A positively charged arginine sits among acidic side chains on a helical face of the target, a CHASE3 domain-containing protein from Cytobacillus praedii. The binder is a nanobody, numbered sequentially along its chain. Nothing here is measured: all structures and effects on binding are model predictions.

Target: MTGTPVCWTKMFKSFLSFKDFKEDLMIESDGIRGYLLSGDSIYLTDYDMARKRLHQRIEELMKTTVDNDAKQIVTELRNLHTNFEDISDSAIKFKITNNEAS

Starting binder: QVQLVESGGGLVRTGGSLRLSCAASGSSLSNYTVKWYRQAPGLQREWIATIWSERVIAYASSVEGRFTGSRENEETVYLYLNNLEPEDTAVYYCEVKDAKEKRSYWGQGTQVTVSS

Computed backbone of the complex, before any changes:
Amino acid sequence: MTGTPVCWTKMFKSFLSFKDFKEDLMIESDGIRGYLLSGDSIYLTDYDMARKRLHQRIEELMKTTVDNDAKQIVTELRNLHTNFEDISDSAIKFKITNNEAS
Amino acid sequence: QVQLVESGGGLVRTGGSLRLSCAASGSSLSNYTVKWYRQAPGLQREWIATIWSERVIAYASSVEGRFTGSRENEETVYLYLNNLEPEDTAVYYCEVKDAKEKRSYWGQGTQVTVSS
């Protein structure tokens, strides 16, 4: 409801942070998909770089979010990303093992 | 150019433990996949482990549960060998592969001998 210059600037920075977050999620997901389909380890480089950036963005959101409802959303996002990492790590391990055991 | 040195091999009794290391000079290993192989006399080289990251390490079934890979710093990767058996006697090699798959670098190997 408020539209002060400080509030507008904060909303704009928050929107840019979410856009960057979405882009990193796409790079992370495309990286793991590309690796599982092709076996080309360059896709794992993309996955790992995006994964590390997402960790950093989530921790920054945890530190700067003061509203309790918003903080709970950030906590749930962190949990979802951790679960995705666990699943992705398992899939990577499986792919590596199958390639080497063949 | 990356030069790799494996070390940590030696003579140990059955049930013993060793820590192998794969160290690079002149370069960081943080962006490289590190693989461990071994070769016993008269046998083909056998893959043992792939260390992609601190979280993702794959093992051959023959060593899973006994060997542990670790990426503890940017220049050195370790392979902890536990509960060793005479069948583990071999020369152990590390391979470091560029993520862009341009080059593989190999060390000269480190001998592990397990006496019964």

Each step mutates the incumbent, the best design so far.

## Step 1: W52Y + V56I + E101T

In the binder's CDR2 loop, W52 lies against target L44, Y47, D48 and I92, and V56 against target D89, I92 and K93. E101, in CDR3, has no steady partner. Were the binder to take on these mutations, predicted binding would improve, so all are kept. Y52 hydrogen-bonds to the target backbone at L44 and T45, while I56 meets target Y47 and I92. Either could explain the gain; T101 makes no lasting contact.

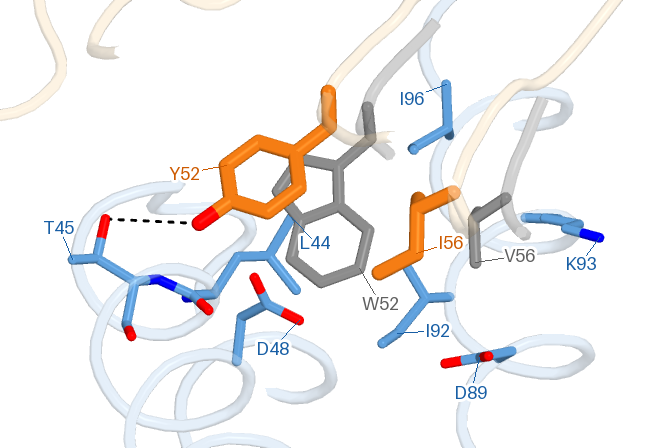
W52Y + V56I near target L44, T45 and I92, with old side chains gray, new ones orange and target residues blue. Dashes in these pictures mark polar contacts in a single prediction; the description keeps to bonds found in a majority of the models.

## Step 2: R55L + Y59R

In CDR2, R55 forms salt bridges with target D86 and D89, despite lying near target R51. Y59 grazes target T97. Scoring places the variant far below the incumbent, with no reliable binding pose. Leucine cannot pair with the aspartates, a plausible cause.

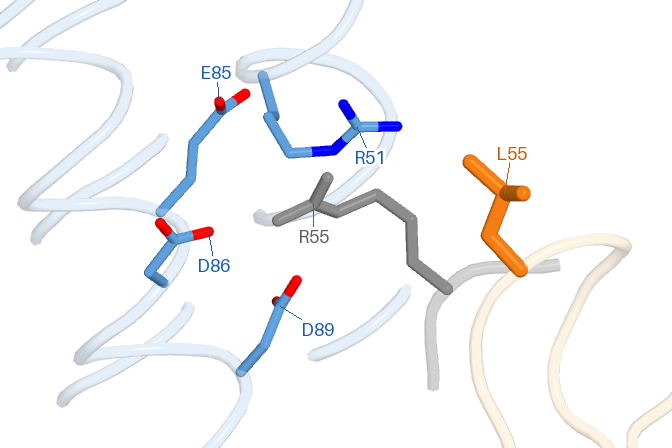
R55L overlaid on the earlier pose, near target D86 and D89.

## Step 3: Y52W + A58L + K102Y

Y52 bonds to the target backbone, A58 rests on target I96, and K102 in CDR3 pairs with target D40. With these mutations, predicted affinity drops sharply and the pose is uncertain. Tryptophan is accommodated in the starting design, so crowding at 58 or the lost charge seems likelier.

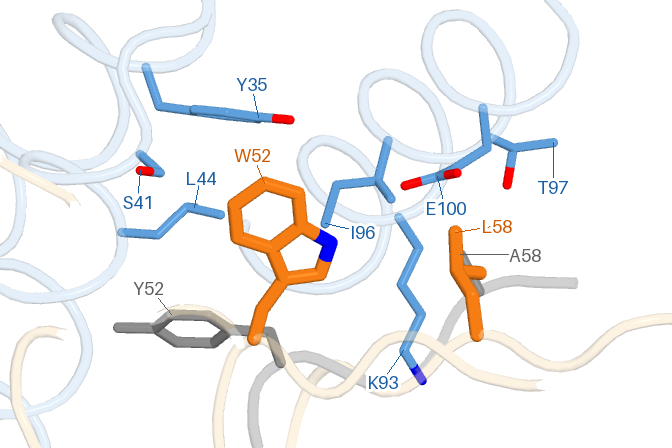
Y52W + A58L near target L44 and I96.

## Step 4: I56H + K102H

I56 touches target Y47 and I92; K102 pairs with target D40. Under these mutations, modelled binding is far worse, and no dependable complex emerges. Histidine, polar and mostly neutral, probably replaces neither a hydrocarbon nor a charge well.

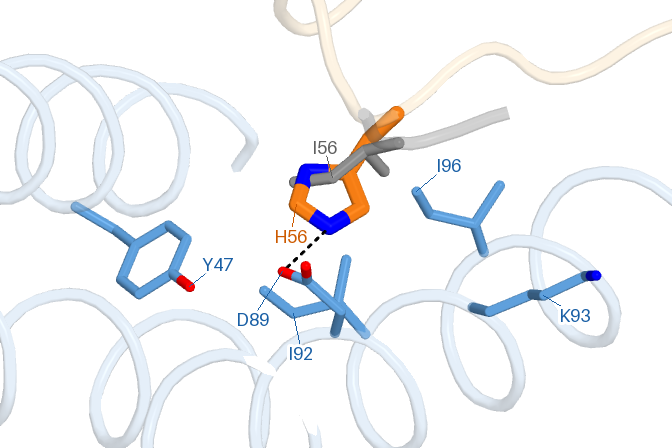
I56H near target Y47 and I92.

## Step 5: K35W + T50D + Y52Q + A58N

K35, in CDR1, pairs with target E100, T50 and A58 touch target I96, and Y52 lies on target L44. Carrying these mutations, the modelled complex appears far less stable than the incumbent. Its geometry is unresolved, but losing a salt bridge and a ring while adding polarity beside an isoleucine may all hurt.

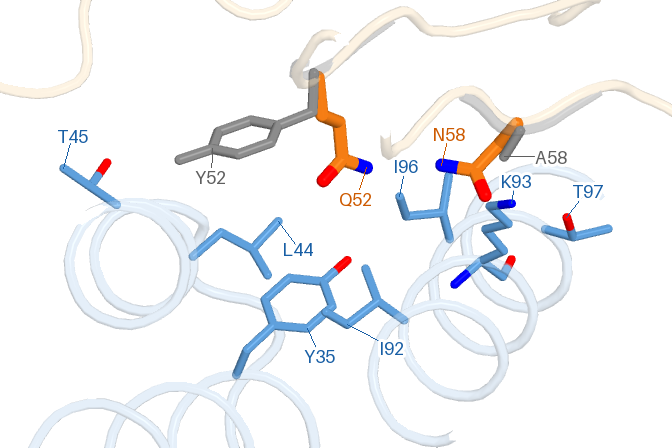
Y52Q + A58N overlaid on the earlier pose, near target L44 and I96.

## Step 6: Y52F + S53N

Y52 bonds to the target backbone, and S53 brushes target D48. Were the binder to adopt both mutations, predicted binding would improve, making this the incumbent. F52 gives up the hydrogen bonds but covers target L44 and D48. N53 hydrogen-bonds to that aspartate, and binder E54 gains a salt bridge to target R51. The new contacts seemingly outweigh the old.

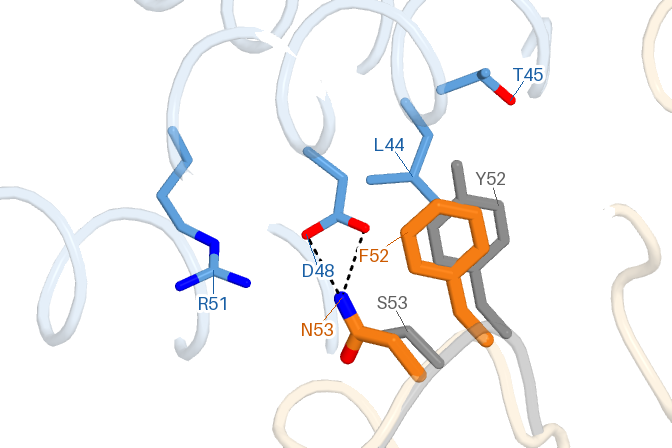
Y52F + S53N near target L44, D48 and R51.

## Step 7: R55K + I56L + I57S + K102R

R55 and K102 hold target aspartates, I56 touches target D89 and I92, and I57 skims target K93. The prediction places this variant below the incumbent. The salt bridges survive, and K55 even adds target E85. Binder E54 now approaches target D48, so repulsion may contribute, as may lost packing on target S41 and T97.

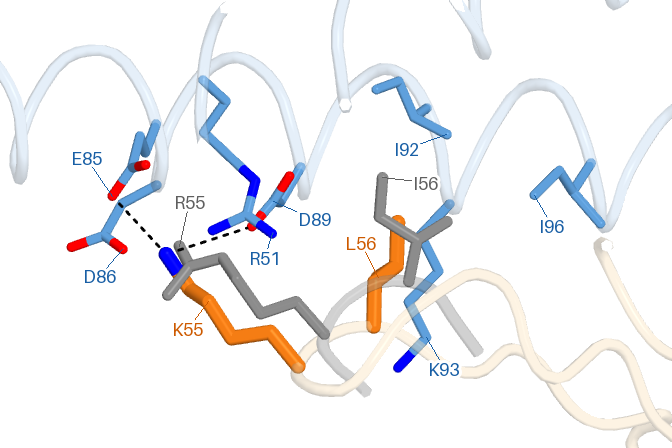
R55K + I56L near target E85, D86, D89 and I92.

## Step 8: R55N + A99T

R55 bridges target D86 and D89; A99, in CDR3, touches target S41 and I42. With these mutations, affinity is expected to decrease. N55 makes only a backbone hydrogen bond to target K93, T99 retains only target S41, and E54 releases target R51. The missing salt bridges are the likely cost.

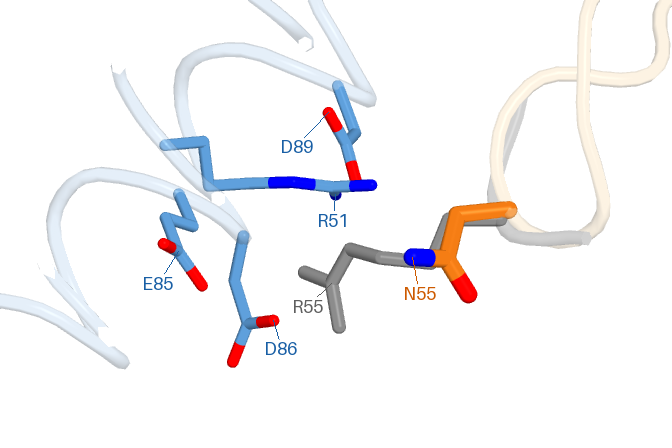
R55N near target R51, D86 and D89.

## Step 9: N53R + I57L

N53 hydrogen-bonds to target D48, and I57 grazes target K93. Under this pair, predicted binding is worse. R53 pairs with the aspartate but nears positive target K52, and L57 reaches target I92 and I96. Meanwhile R55 loses target D86, suggesting that new contacts come at the expense of established ones.

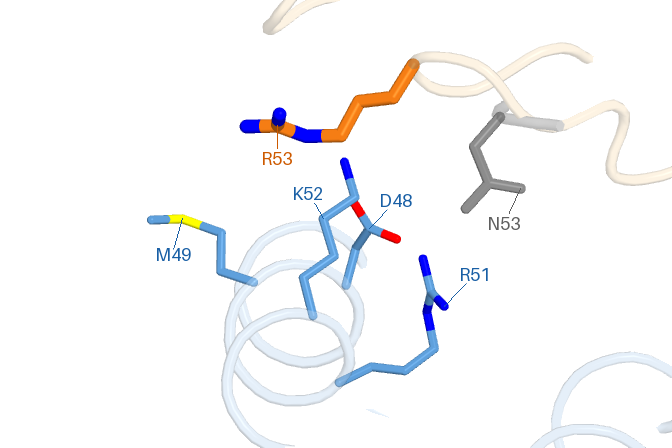
N53R near target D48 and K52.

## Step 10: T33I + K97Y + K100R + K102R

T33 (CDR1) and K97 (CDR3) lack steady partners, K100 brushes target I42, and K102 pairs with target D40. Carrying all four mutations, the modelled complex appears more stable and becomes the incumbent. R100 settles against target I42, R102 keeps the salt bridge, and I33 and Y97 skim target S41. Fuller coverage of this patch may help, though no mutation can be credited alone.

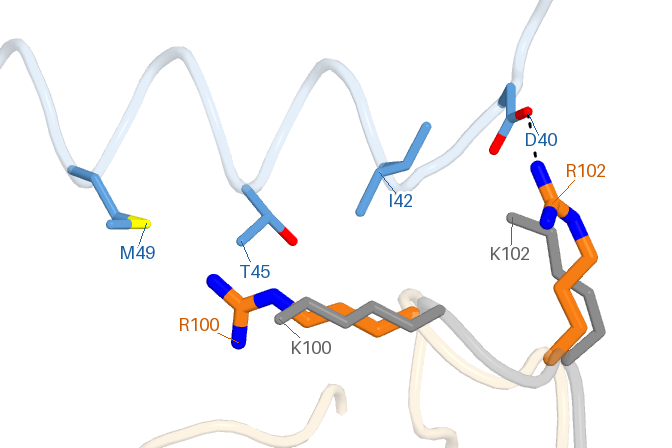
K100R + K102R near target D40 and I42.

## Step 11: I56D + Y59K + Y97L + R100K

I56 rests on target D89 and I92, and R100 on target I42. Y59 and Y97 graze target T97 and S41, respectively. Were the binder to accept these mutations, it would suffer a large predicted loss of binding. The pose shifts, D56 disengages, and R55 loses target D86. Repulsion between D56 and target D89 is a plausible trigger.

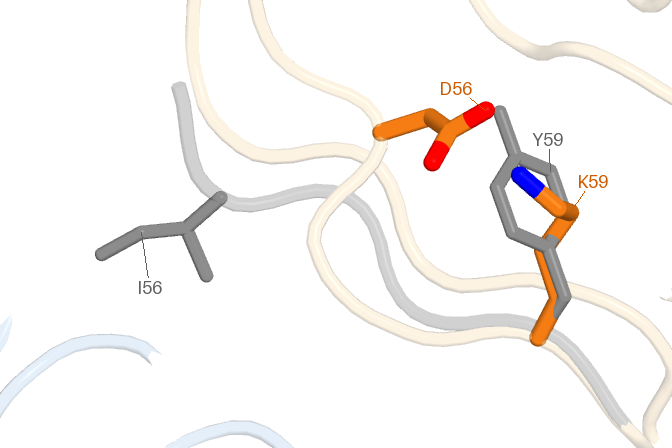
I56D + Y59K, with the old binder overlaid on the new pose.

## Step 12: F52Y + N53S + A99P

F52 covers target L44, T45 and D48, N53 bonds to that aspartate, and A99 touches target S41. Computed ranking puts the variant below the incumbent. Y52 regains a bond to the backbone of target L44 and P99 preserves the serine contact, but S53 has no steady partner. This again suggests that asparagine's hydrogen bond matters.

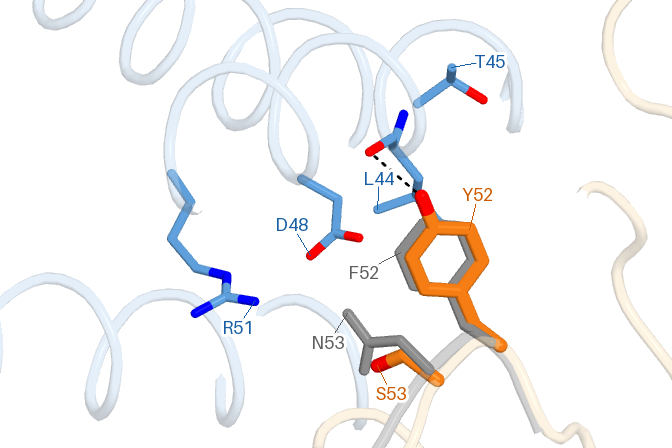
F52Y + N53S near target L44 and D48.

## Step 13: I33H + N53Q + R55D

I33 skims target S41, N53 bonds to target D48, and R55 holds target D86 and D89. With these mutations, affinity is expected to fall steeply. The binder sits differently, with Q53 and D55 disengaged. Reversing the charge opposite two aspartates probably drives the loop away.

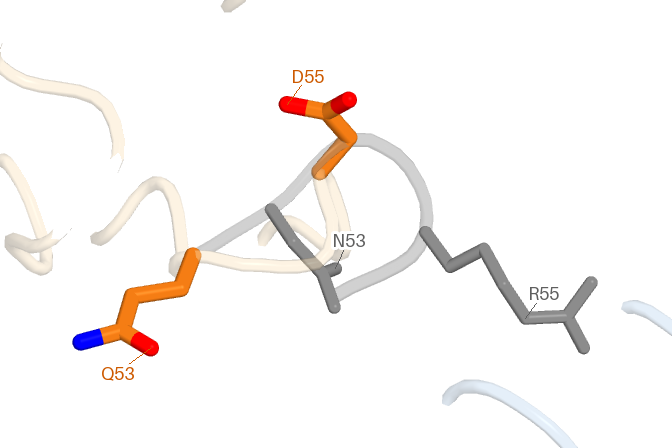
N53Q + R55D, with the old binder overlaid on the new pose.

## Step 14: T50H + N53L + E54F + Y59N

T50 touches target I96, N53 and E54 engage target D48 and R51, and Y59 brushes target T97. Under these mutations, predicted binding is far worse, without a trustworthy pose. Nonpolar residues at 53 and 54 cannot supply the polar pairings, which may account for it.

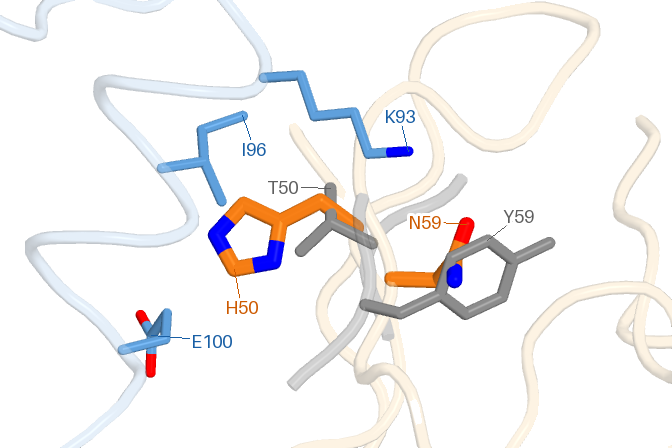
T50H + Y59N near target K93, I96 and E100.

## Step 15: I56E + I57W + R100W

I56 contacts target D89 and I92, I57 grazes target K93, and R100 lies on target I42. Carrying these mutations, the modelled complex appears much less stable. E56 keeps only target D89, a like charge, W100 scarcely reaches target I42, and F52 moves toward target I92 and I96. An acid at 56 again seems disruptive.

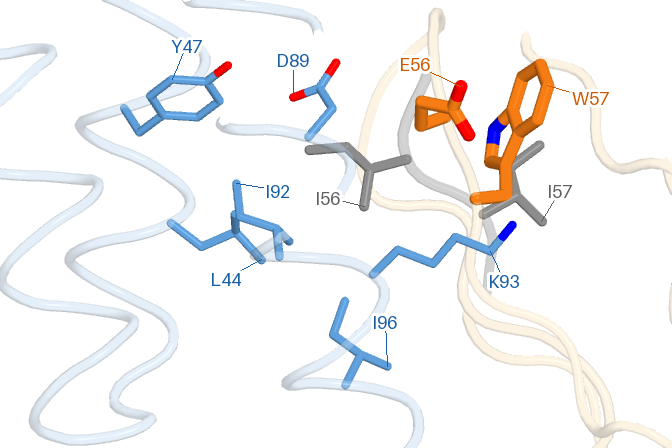
I56E + I57W near target D89, I92 and K93.

## Step 16: F52H + E54M + I56V + Y97F

F52 covers target L44, T45 and D48, E54 pairs with target R51, I56 touches target D89 and I92, and Y97 skims target S41. Were the binder to take these mutations, predicted binding would weaken greatly. H52 hydrogen-bonds to target D48, but M54 forfeits the salt bridge and V56 misses target I92, losses that probably dominate.

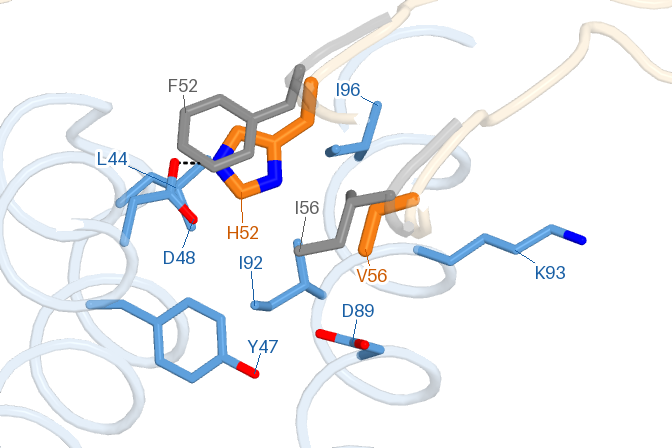
F52H + I56V near target L44, D48 and I92.

## Step 17: I33G + E54G + R55W + I57Y

E54 and R55 pair with opposite target charges, while I33 and I57 brush target S41 and K93. The prediction ranks this variant far below the incumbent. Neither glycine holds a contact, and W55 lies on target D48 and R51 as F52 leaves target T45 and D48. Packing apparently cannot replace the charge pairs.

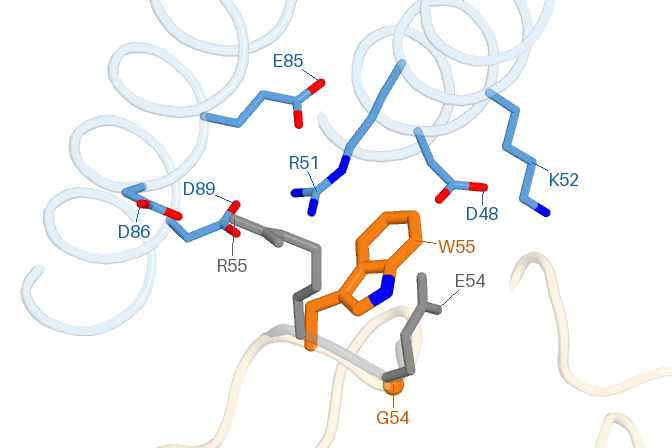
E54G + R55W near target D48, R51 and D86.

## Step 18: R55N + A58D

R55 bridges target D86 and D89, and A58 rests on target I96. With both mutations, predicted affinity plunges and no credible pose remains. R55N does less harm in step 8, hinting that aspartate suits the isoleucine poorly, although the backgrounds differ.

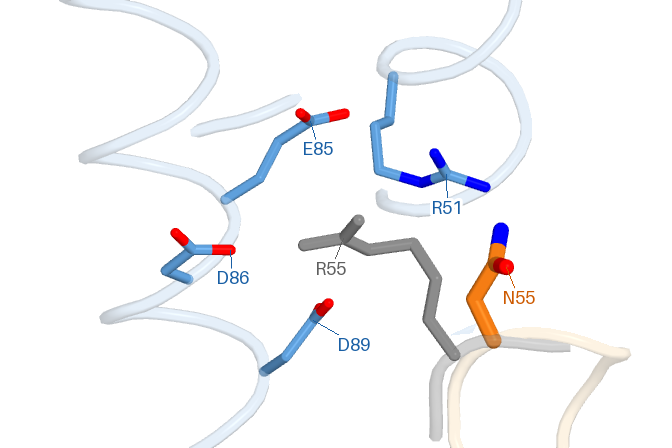
R55N overlaid on the earlier pose, near target D86 and D89.

## What the target wants

The best design combines steps 1, 6 and 10, giving T33I + W52F + S53N + V56I + K97Y + K100R + E101T + K102R. It is predicted to bind far better than the start, with a confidently modelled interface.

Final binder: QVQLVESGGGLVRTGGSLRLSCAASGSSLSNYIVKWYRQAPGLQREWIATIFNERIIAYASSVEGRFTGSRENEETVYLYLNNLEPEDTAVYYCEVYDARTRRSYWGQGTQVTVSS

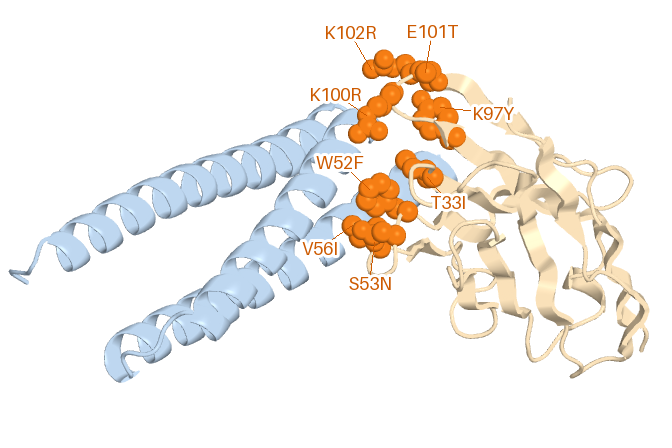
The final complex, with the target pale blue, the binder pale orange and mutated side chains as orange spheres.

The predictions favor an interface centered on binder CDR2: phenylalanine at 52 over target L44, asparagine at 53 for target D48, an acid at 54 for target R51, arginine at 55 for target D86 and D89, and isoleucine at 56 against target I92. Around this core, they favor small residues at 50 and 58 beside target I96, positive charges at 35 and 102 for target E100 and D40, and arginine at 100 along target I42.

Because mutations come in groups, these preferences are inferences. The predictions argue most consistently against replacing binder R55, placing acids at 55 or 56, and putting bulky or strongly polar side chains opposite target I96.